Computed effects of mutations in a nanobody against aminoglycoside 6-adenylyltransferase

The target is aminoglycoside 6-adenylyltransferase, possibly one domain of it, an enzyme that inactivates certain aminoglycoside antibiotics. The binder is a nanobody, a single antibody domain that recognizes its target mainly through three loops, CDR1, CDR2 and CDR3. All structures and binding outcomes here are model predictions, so experiments could show something different. Residues are numbered sequentially along each chain as shown, not by an antibody scheme.

Target sequence: MRSEQEMLELIVHTAKDNDHIRAAMINGSRVNPNAQRDIFQDFDIIYFVTDIDSFTNDHTWIERFGEIMILQMPEAMGDPPATNDGHFAYLMQFMDGNRIDLTLFSLAKLSEF

Starting nanobody sequence: DVQLVESGGGSVQAGGSLRLSCAASGRTFDIITMAWFRQAPGKEREFVVAIVVIFGITSYADSVKGRFTISVDNAKDTVYLQMNSLKPEDTAVYYCAASRWDFPGRTKTDYWGLGTQVTVSS

In silico complex, binder last:
Amino acid sequence: MRSEQEMLELIVHTAKDNDHIRAAMINGSRVNPNAQRDIFQDFDIIYFVTDIDSFTNDHTWIERFGEIMILQMPEAMGDPPATNDGHFAYLMQFMDGNRIDLTLFSLAKLSEF
Amino acid sequence: DVQLVESGGGSVQAGGSLRLSCAASGRTFDIITMAWFRQAPGKEREFVVAIVVIFGITSYADSVKGRFTISVDNAKDTVYLQMNSLKPEDTAVYYCAASRWDFPGRTKTDYWGLGTQVTVSS
């Protein structure tokens, strides 16, 4: 089972490796202190990205996070699928027991309220 | 929940400057984005500028780029809009908006202020 430090390094390194990822927020910078008690297996992250389609046109890029047991993509799995909402989620449960809930947040859509 | 209060509006001659403020109160810890919109009489509300508040990442409408500057004071949960080189076309009600992101629920909730009037005369 990968450690918290190994997971954080992977999350940060992935963001640094991709020019479409402009910033990253991990566990909401702990915006809810009560959630911290449950947290050391779960990572809630936002990547602030230049565009979502660079990632979602080919989902295989998420395989760098590890061997995925269960993948949910709520925006893609609806009927009808959500389109162009300015955010897209990869909810990843890994074989080693770690979990990443990743949200892509589009910087191209900051004007959409 | 979240309340936004704009201030700093008023009347100014063309070429002048104004500084708008938007103070957020309530559940502000989760605010990710703040923005300014404006609506002139008889027109649709239009985007002016947004900021990702923690990182200072901004996006400006082309019509205000170079003249308007957004800034944030995270300690006070307040954003500012410095408006320079004002034109009569900038006359509008200016609205503050904020987006909260609920990490566990992955939902976006938007909040709007009541607006502040800016009038630029020739």

In the starting model, the nanobody covers a largely hydrophobic surface. CDR1 and CDR2 place Ile32, Val52 and Phe55 near target residues Met25 and Phe48, while Ala50, Val52 and Ser59 lie against target Leu110. In CDR3, Trp101 rests on target Ile46, His87 and Thr103, Phe103 on Asp44 and Ile46, and Arg106 forms a salt bridge with Glu75. Phe113, the last target residue shown, is surrounded by Thr33, Ala35, Phe37, Ala97, Ser99, Asp110 and Trp112 of the binder. This design is the first baseline.

For the Phe29Leu mutant, we'd expect binding to be on par with the baseline's, and the baseline stays in place. Residue 29 is in CDR1 and has no steady contact with the target either before or after the mutation. The one recorded loss is elsewhere, where binder Ser59 no longer rests on target Leu110. Exchanging one hydrophobic side chain for another away from the interface plausibly changes little.

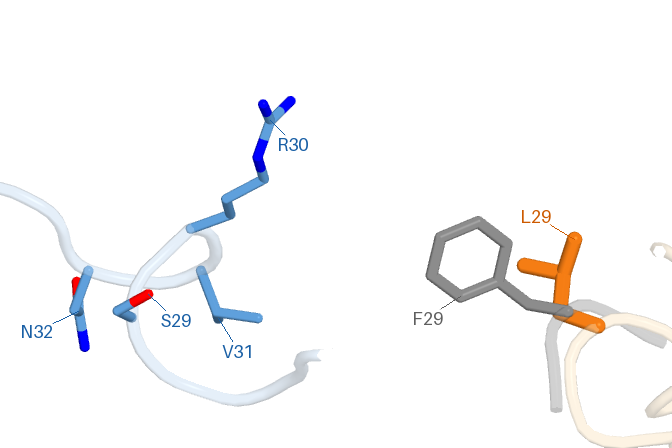
Close-up of Phe29Leu, old side chain gray and new one orange, with target residues Ser29, Arg30, Val31 and Asn32 in blue. Throughout, dashed lines are the polar contacts of just the one model drawn; the text follows the consensus of the predictions, so the two can differ.

Here Phe29Glu/Ala35Val/Ser99Ile/Arg106Leu is examined. Binding to the target is predicted to be greatly diminished by it, and the mutant is dropped. In the baseline, Ala35 and Ser99 touch target Phe113, and Arg106 lies along Pro74 and Ala89 while pairing with Glu75. The mutant's placement is too uncertain to read its new contacts. Leu106 carries no charge and cannot keep the salt bridge, which may contribute, but the four mutations are not separated.

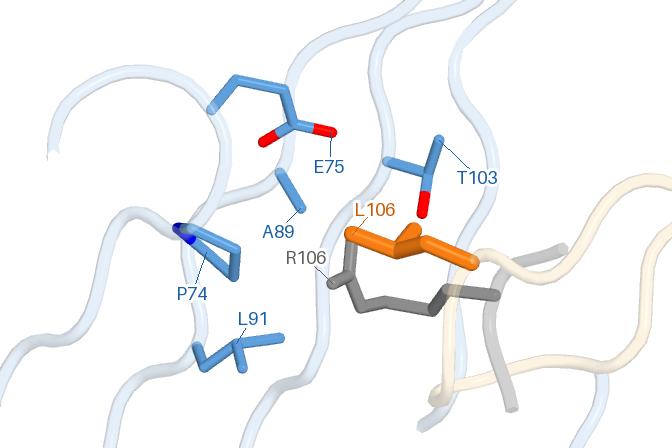
Close-up of Arg106Leu, with target residues Pro74, Glu75, Ala89, Leu91 and Thr103.

If Phe29Met/Phe55Leu/Ser59Asn were made, binding of this binder to the target would probably be compromised, so the baseline is kept. In CDR2, Phe55 spans target Ala23, Met25 and Phe48, whereas Leu55 keeps only Phe48. Asn59 has a weaker hold on Leu110 than Ser59, and Met29 stays out of contact. Ile32 also loses Met25, and Ser99 loses Phe113. The smaller side chain at 55 may cover less of the hydrophobic surface, though the mutations came together.

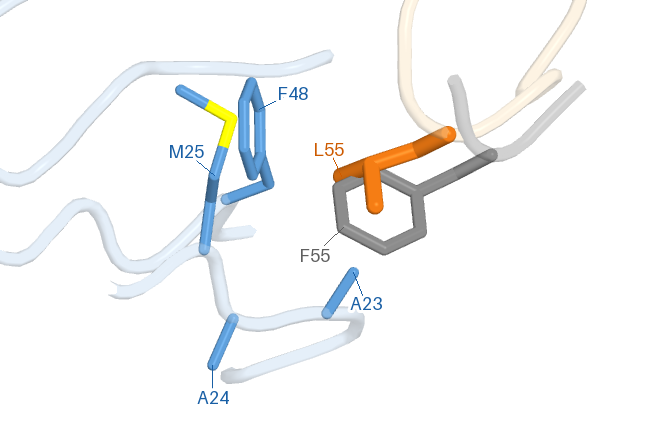
Close-up of Phe55Leu, with target residues Ala23, Ala24, Met25 and Phe48.

The binder bearing Phe103Trp/Thr109Ser/Asp110Tyr is predicted to stick to the target better than the baseline, and it becomes the new baseline. In CDR3, Phe103 touches Asp44 and Ile46; Trp103 keeps both and adds Met25, Asn27 and Ile45. Residue 110 stays against Phe113, now with an aromatic ring in place of a negative charge. Residue 109 makes no steady contact. Lys108 gives up a hydrogen bond to the backbone of Glu112 and gains contact with Phe105. The larger aromatic surface plausibly helps, but the gain cannot be assigned to one mutation.

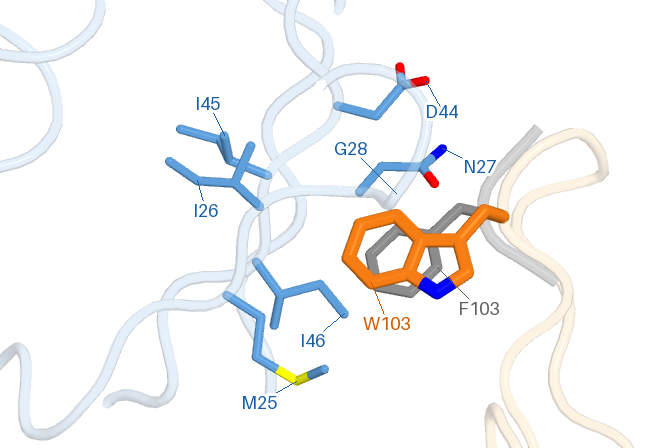
Close-up of Phe103Trp, with target residues Met25, Ile26, Asn27, Gly28, Asp44, Ile45 and Ile46.

Log entry: mut=Ile32Leu/Ser99Pro/Pro104Glu/Arg106Pro vs ref=the baseline -> much worse, as predicted. The mutant is not carried forward. In the current baseline, Ile32 sits among Met25, Phe48 and Phe105, Ser99 meets Phe113, and Arg106 now lies on Leu91; Pro104 has no steady contact. The model gives no dependable position for the altered side chains. Proline restricts the backbone, so two new prolines may disturb CDR3, but nothing here isolates them.

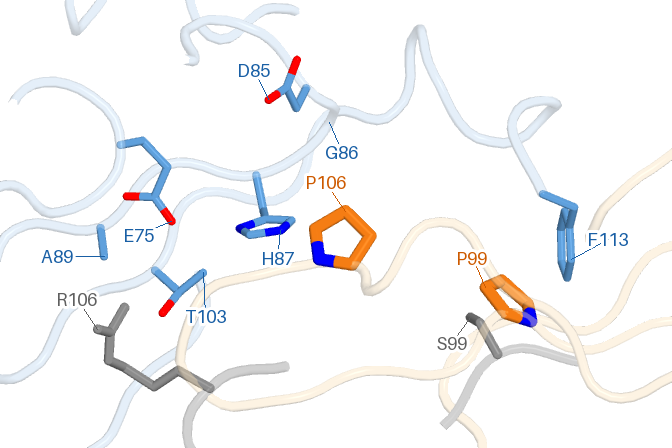
Close-up of Arg106Pro and Ser99Pro, the mutant laid onto the earlier design's pose, with target residues Glu75, Asp85, Gly86, His87, Ala89, Thr103 and Phe113.

Introduced into the baseline, Tyr110Leu is predicted to produce a large loss in binding to the target, and the baseline remains. This single mutation in CDR3 leaves residue 110 touching Phe113, so contact alone does not account for the result. Around it, however, Ile32 and Lys108 lose Phe105, and Trp112 loses Phe113. Leucine is hydrophobic but has no aromatic ring, which suggests that the ring of Tyr110 matters beside Phe113.

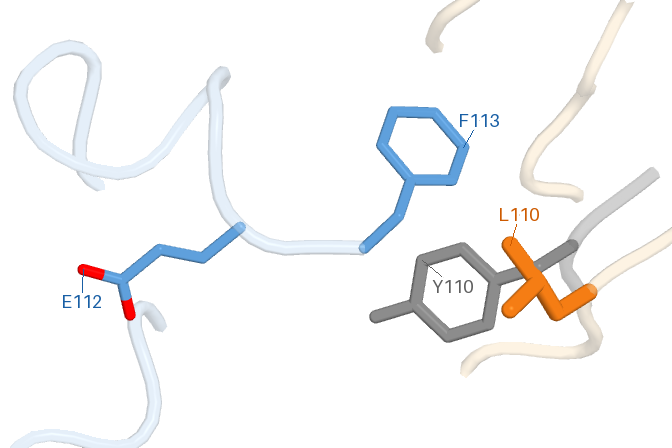
Close-up of Tyr110Leu, with target residues Glu112 and Phe113.

For the Ser99Trp mutant, we'd expect binding to be much weaker than the baseline's, and the mutation is set aside. Ser99 is a small CDR3 residue lying against Phe113. With tryptophan there, the predicted arrangement is not reliable enough to describe its contacts. Because this mutation stands alone, the loss belongs to it; a side chain so much larger than serine may simply not fit.

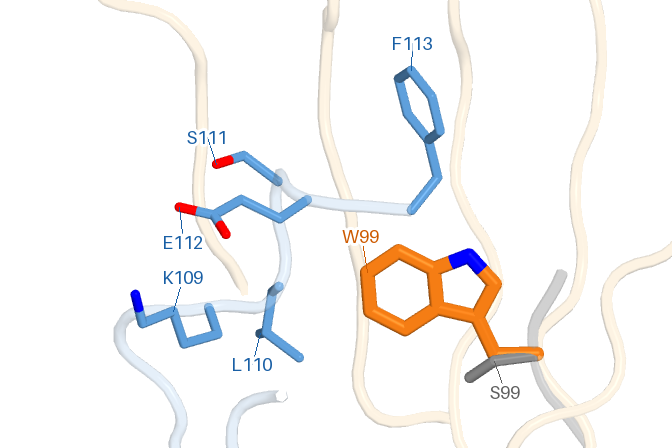
Close-up of Ser99Trp, with target residues Lys109, Leu110, Ser111, Glu112 and Phe113.

Here Thr33Val is examined. Binding to the target is predicted to be enhanced by it, and the mutant becomes the new baseline. Residue 33, in CDR1, rests on Phe113 both before and after. Ser59 loses its contact with Leu110, so the contacts do not show a simple gain. Valine is close to threonine in size but lacks its polar hydroxyl, which may suit the hydrophobic ring of Phe113 better.

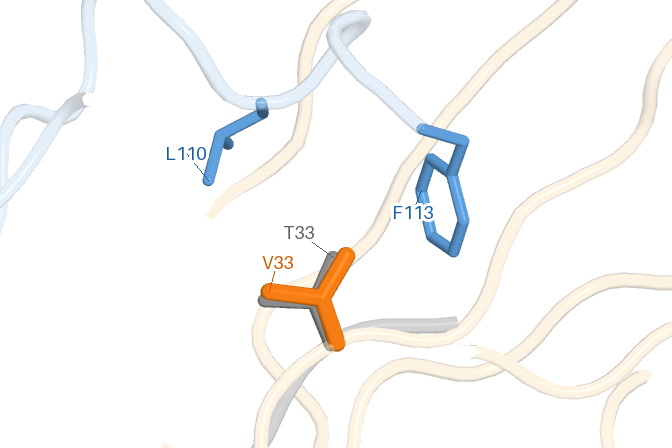
Close-up of Thr33Val, with target residues Leu110 and Phe113.

If Arg106Asn were made, binding of this binder to the target would probably be compromised, and the baseline is unchanged. In CDR3, Arg106 lies firmly against Leu91. Asn106 makes only marginal contact with His87, Leu91, Asp101 and Thr103, and nearby Trp103 loses Met25. Asparagine is shorter than arginine and uncharged, so it may be unable to cover this edge of the site as well.

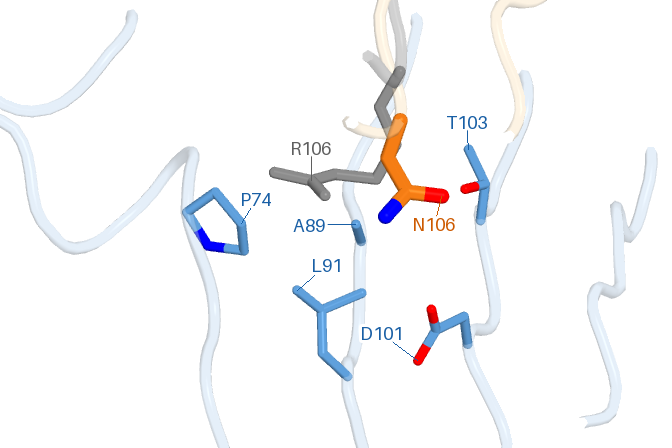
Close-up of Arg106Asn, with target residues Pro74, Ala89, Leu91, Asp101 and Thr103.

The binder bearing Ile32Tyr/Ala98Ser/Trp101Thr is predicted to stick to the target far worse than the baseline, and it is rejected. In the baseline, Ile32 fills a place among Met25, Phe48 and Phe105, Ala98 only grazes Phe113, and Trp101 spans Ile46, His87, Thr103 and Phe105. The mutant's contacts cannot be read with confidence. Replacing Trp101 with small, polar threonine removes a large aromatic surface, a likely contributor, though its share is not isolated.

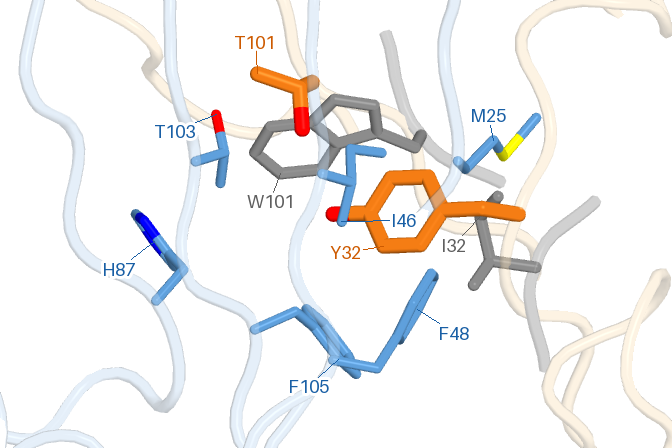
Close-up of Ile32Tyr and Trp101Thr, with target residues Met25, Ile46, Phe48, His87, Thr103 and Phe105.

Log entry: mut=Phe55Leu/Ile57Phe/Tyr110Thr vs ref=the baseline -> worse, as predicted. The baseline is retained. Leu55 keeps Ala23 and Phe48 but loses Met25, while Phe57 stays on Leu107 and Thr110 on Phe113. Val33 gains Phe105, Ser59 regains Leu110, and Lys108 exchanges Phe105 for a hydrogen bond to the backbone of Glu112. Trp101 loses Ile46. Two aromatic side chains are replaced by smaller ones, which may outweigh the gains, but the mutations cannot be told apart.

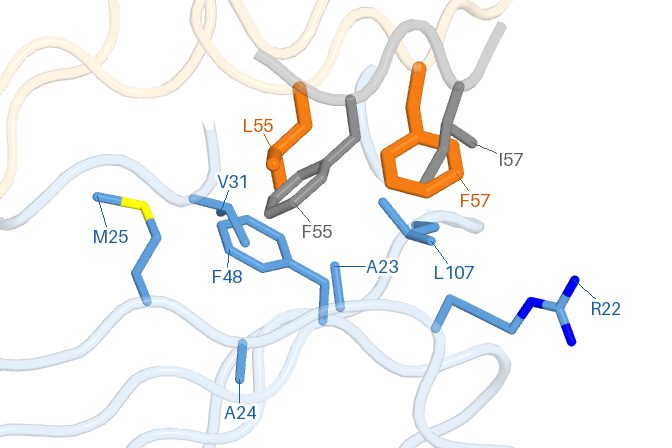
Close-up of Phe55Leu and Ile57Phe, with target residues Arg22, Ala23, Ala24, Met25, Val31, Phe48 and Leu107.

Introduced into the baseline, Phe29Asp/Asp30Asn/Ser99Pro is predicted to produce a large loss in binding to the target, and it goes no further. Residues 29 and 30 have no steady target contact in the baseline, whereas Ser99 lies on Phe113. No trustworthy placement emerges for the mutant. Pro99 is a plausible cause, since proline limits how the loop can bend and this residue is the one at the interface, but the combination leaves that open.

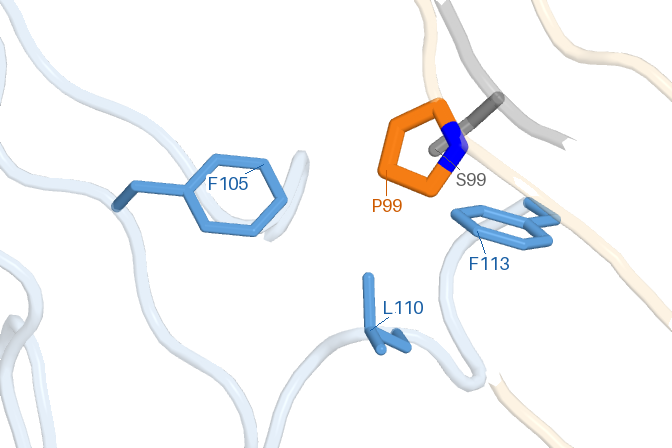
Close-up of Ser99Pro, with target residues Phe105, Leu110 and Phe113.

For the Phe55Met mutant, we'd expect binding to be weaker than the baseline's, so Phe55 stays. Phe55 touches Ala23, Met25 and Phe48. Met55 keeps Ala23 but shifts toward Arg22 and Leu107, giving up Met25 and Phe48, and Trp101 loses Phe105. As a single mutation, this ties the loss to position 55. Methionine is hydrophobic but not aromatic, so the phenylalanine ring seems to matter here.

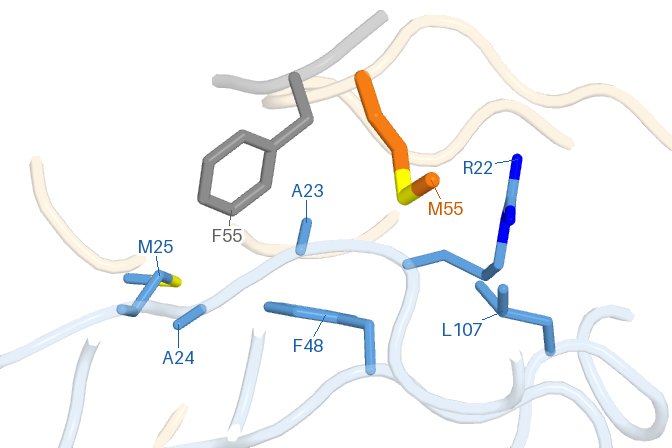
Close-up of Phe55Met, with target residues Arg22, Ala23, Ala24, Met25, Phe48 and Leu107.

Here Phe29Leu/Ala35Tyr/Ala97Ile/Ala98Ser is examined. Binding to the target is predicted to be greatly diminished by it, and the baseline holds. Tyr35 and Ile97 still touch Phe113, as the alanines do, and Leu29 remains out of contact. Ser98 loses the slight contact of Ala98. Val33 moves from Phe113 to Leu110, and Ser99 also leaves Phe113. The larger side chains at 35 and 97 may crowd their neighbors away from that residue, though no single mutation can be blamed.

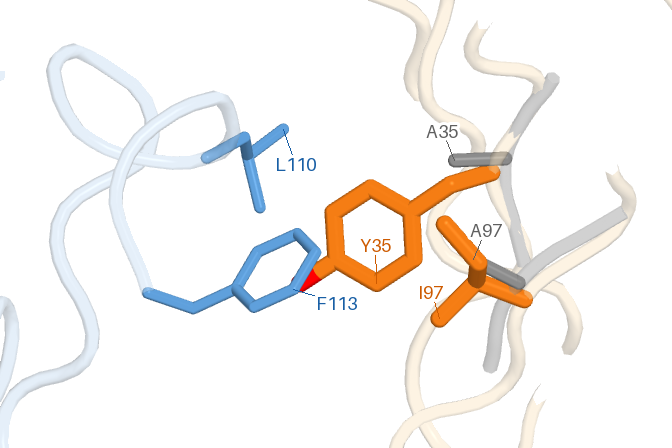
Close-up of Ala35Tyr and Ala97Ile, with target residues Leu110 and Phe113.

If Phe29Ile/Phe55Trp/Ser99Thr were made, binding of this binder to the target would probably be compromised, and the baseline is kept. Trp55 holds Ala23 and Phe48, adds Ala24 with a hydrogen bond to its backbone, but loses Met25. Thr99 has a weaker grip on Phe113 than Ser99, Ile29 makes no steady contact, and Ile32 loses Phe48. Val33 gains Leu110 and Ile57 gains Arg22. Tryptophan may be larger than this place favors, although the three mutations are not separated.

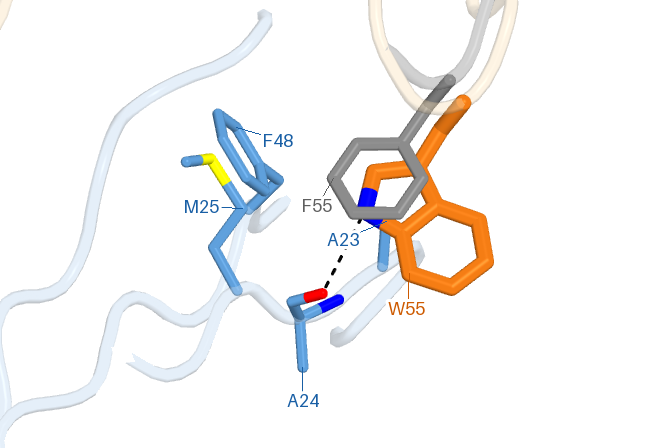
Close-up of Phe55Trp, with target residues Ala23, Ala24, Met25 and Phe48.

The binder bearing Ile32Leu is predicted to stick to the target as well as the baseline, which therefore stays as it is. In CDR1, Ile32 touches Met25, Phe48 and Phe105; Leu32 keeps Met25 and Phe105 and exchanges Phe48 for Ile46. The two side chains are equally hydrophobic in character and the same size, which plausibly explains why the swap is neutral.

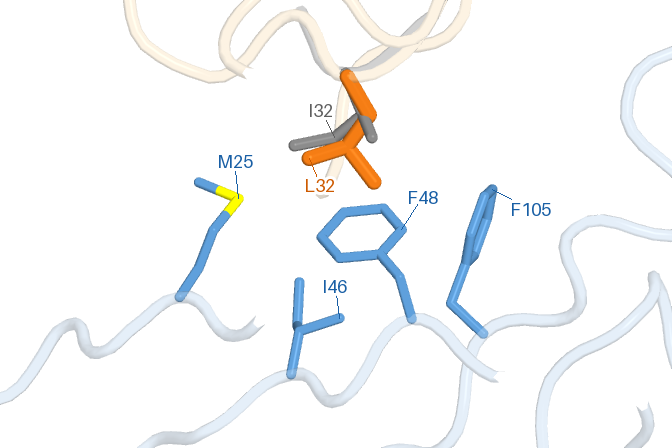
Close-up of Ile32Leu, with target residues Met25, Ile46, Phe48 and Phe105.

Log entry: mut=Ile57Leu/Ala98Phe/Trp103Leu vs ref=the baseline -> much worse, as predicted. The mutant is discarded. In the baseline, Ile57 rests on Leu107, Ala98 only skims Phe113, and Trp103 reaches across Met25, Asn27, Asp44, Ile45 and Ile46. The mutant's pose is too uncertain to show what replaces these contacts. Leucine is much smaller than tryptophan and has no ring, so lost coverage at 103 is a reasonable suspect, but not an isolated one.

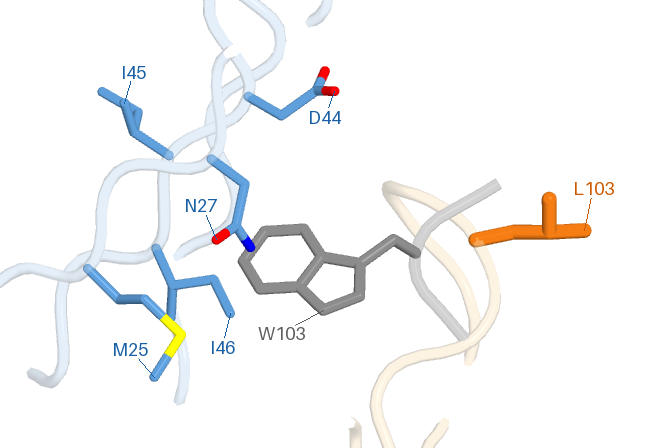
Close-up of Trp103Leu, with target residues Met25, Asn27, Asp44, Ile45 and Ile46.

Introduced into the baseline, Phe29Asp/Ile32Leu/Ile54Ala/Ser99Leu is predicted to produce a gain in binding to the target, and it becomes the new baseline. Leu32 keeps Met25, Phe48 and Phe105, Ala54 keeps a slight contact with Met25, and Asp29 stays out of contact. Leu99 holds Phe113 and adds Phe105, while Val33 and Ser59 both gain Leu110. Ile32Leu is neutral alone, so the gain probably depends on the other mutations or on the combination. The added hydrophobic surface of Leu99 is one plausible source.

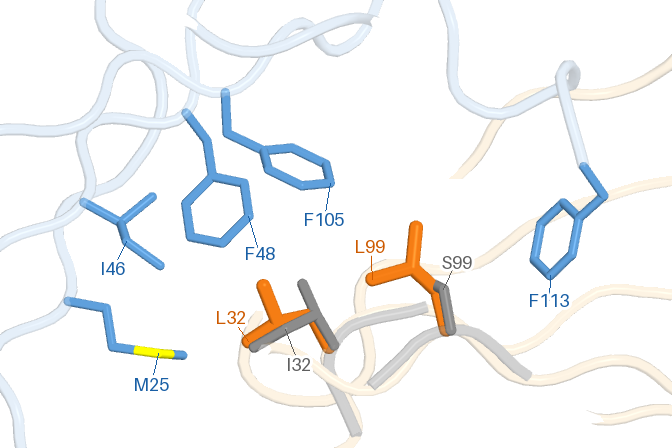
Close-up of Ile32Leu and Ser99Leu, with target residues Met25, Ile46, Phe48, Phe105 and Phe113.

This last mutant is the overall best design. It differs from the starting nanobody by Phe29Asp/Ile32Leu/Thr33Val/Ile54Ala/Ser99Leu/Phe103Trp/Thr109Ser/Asp110Tyr, and its predicted binding is far better than the start's. Its interface is modelled with confidence, and in it Lys108 hydrogen-bonds to the backbone of target Asp85.

Final nanobody sequence: DVQLVESGGGSVQAGGSLRLSCAASGRTDDILVMAWFRQAPGKEREFVVAIVVAFGITSYADSVKGRFTISVDNAKDTVYLQMNSLKPEDTAVYYCAALRWDWPGRTKSYYWGLGTQVTVSS

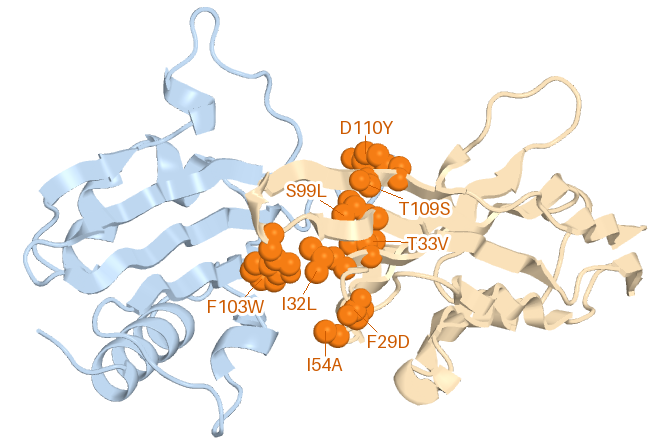
The whole final complex, target pale blue and binder pale orange, with the side chains that differ from the start as orange spheres.

Taken together, the predictions favor a binder that meets this target with well-fitted hydrophobic and aromatic side chains. Position 55 has the clearest preference: phenylalanine covers Ala23, Met25 and Phe48, methionine alone is worse, and leucine and tryptophan appear only in weaker combinations. Position 110 favors tyrosine beside Phe113. Leucine alone costs much there, even though it still touches Phe113.

At position 33, valine is favored over threonine against the same phenylalanine. Position 32 accepts isoleucine or leucine near Met25, Phe48 and Phe105. Large aromatic residues at 101 and 103 are supported by broad contacts, but their replacements were tested only alongside other mutations. Arginine at 106 is favored over asparagine for its hold on Leu91.

The predictions also advise care with size and shape around Phe113. At position 99, tryptophan alone is strongly unfavorable, while leucine belongs to the best design. Proline there occurs only in much weaker combinations, as do larger residues at 35 and 97, so those warnings are tentative. Position 29, without steady target contact, tolerates leucine, and aspartate is present in the best design; changes there offer little direct means of improving the interface.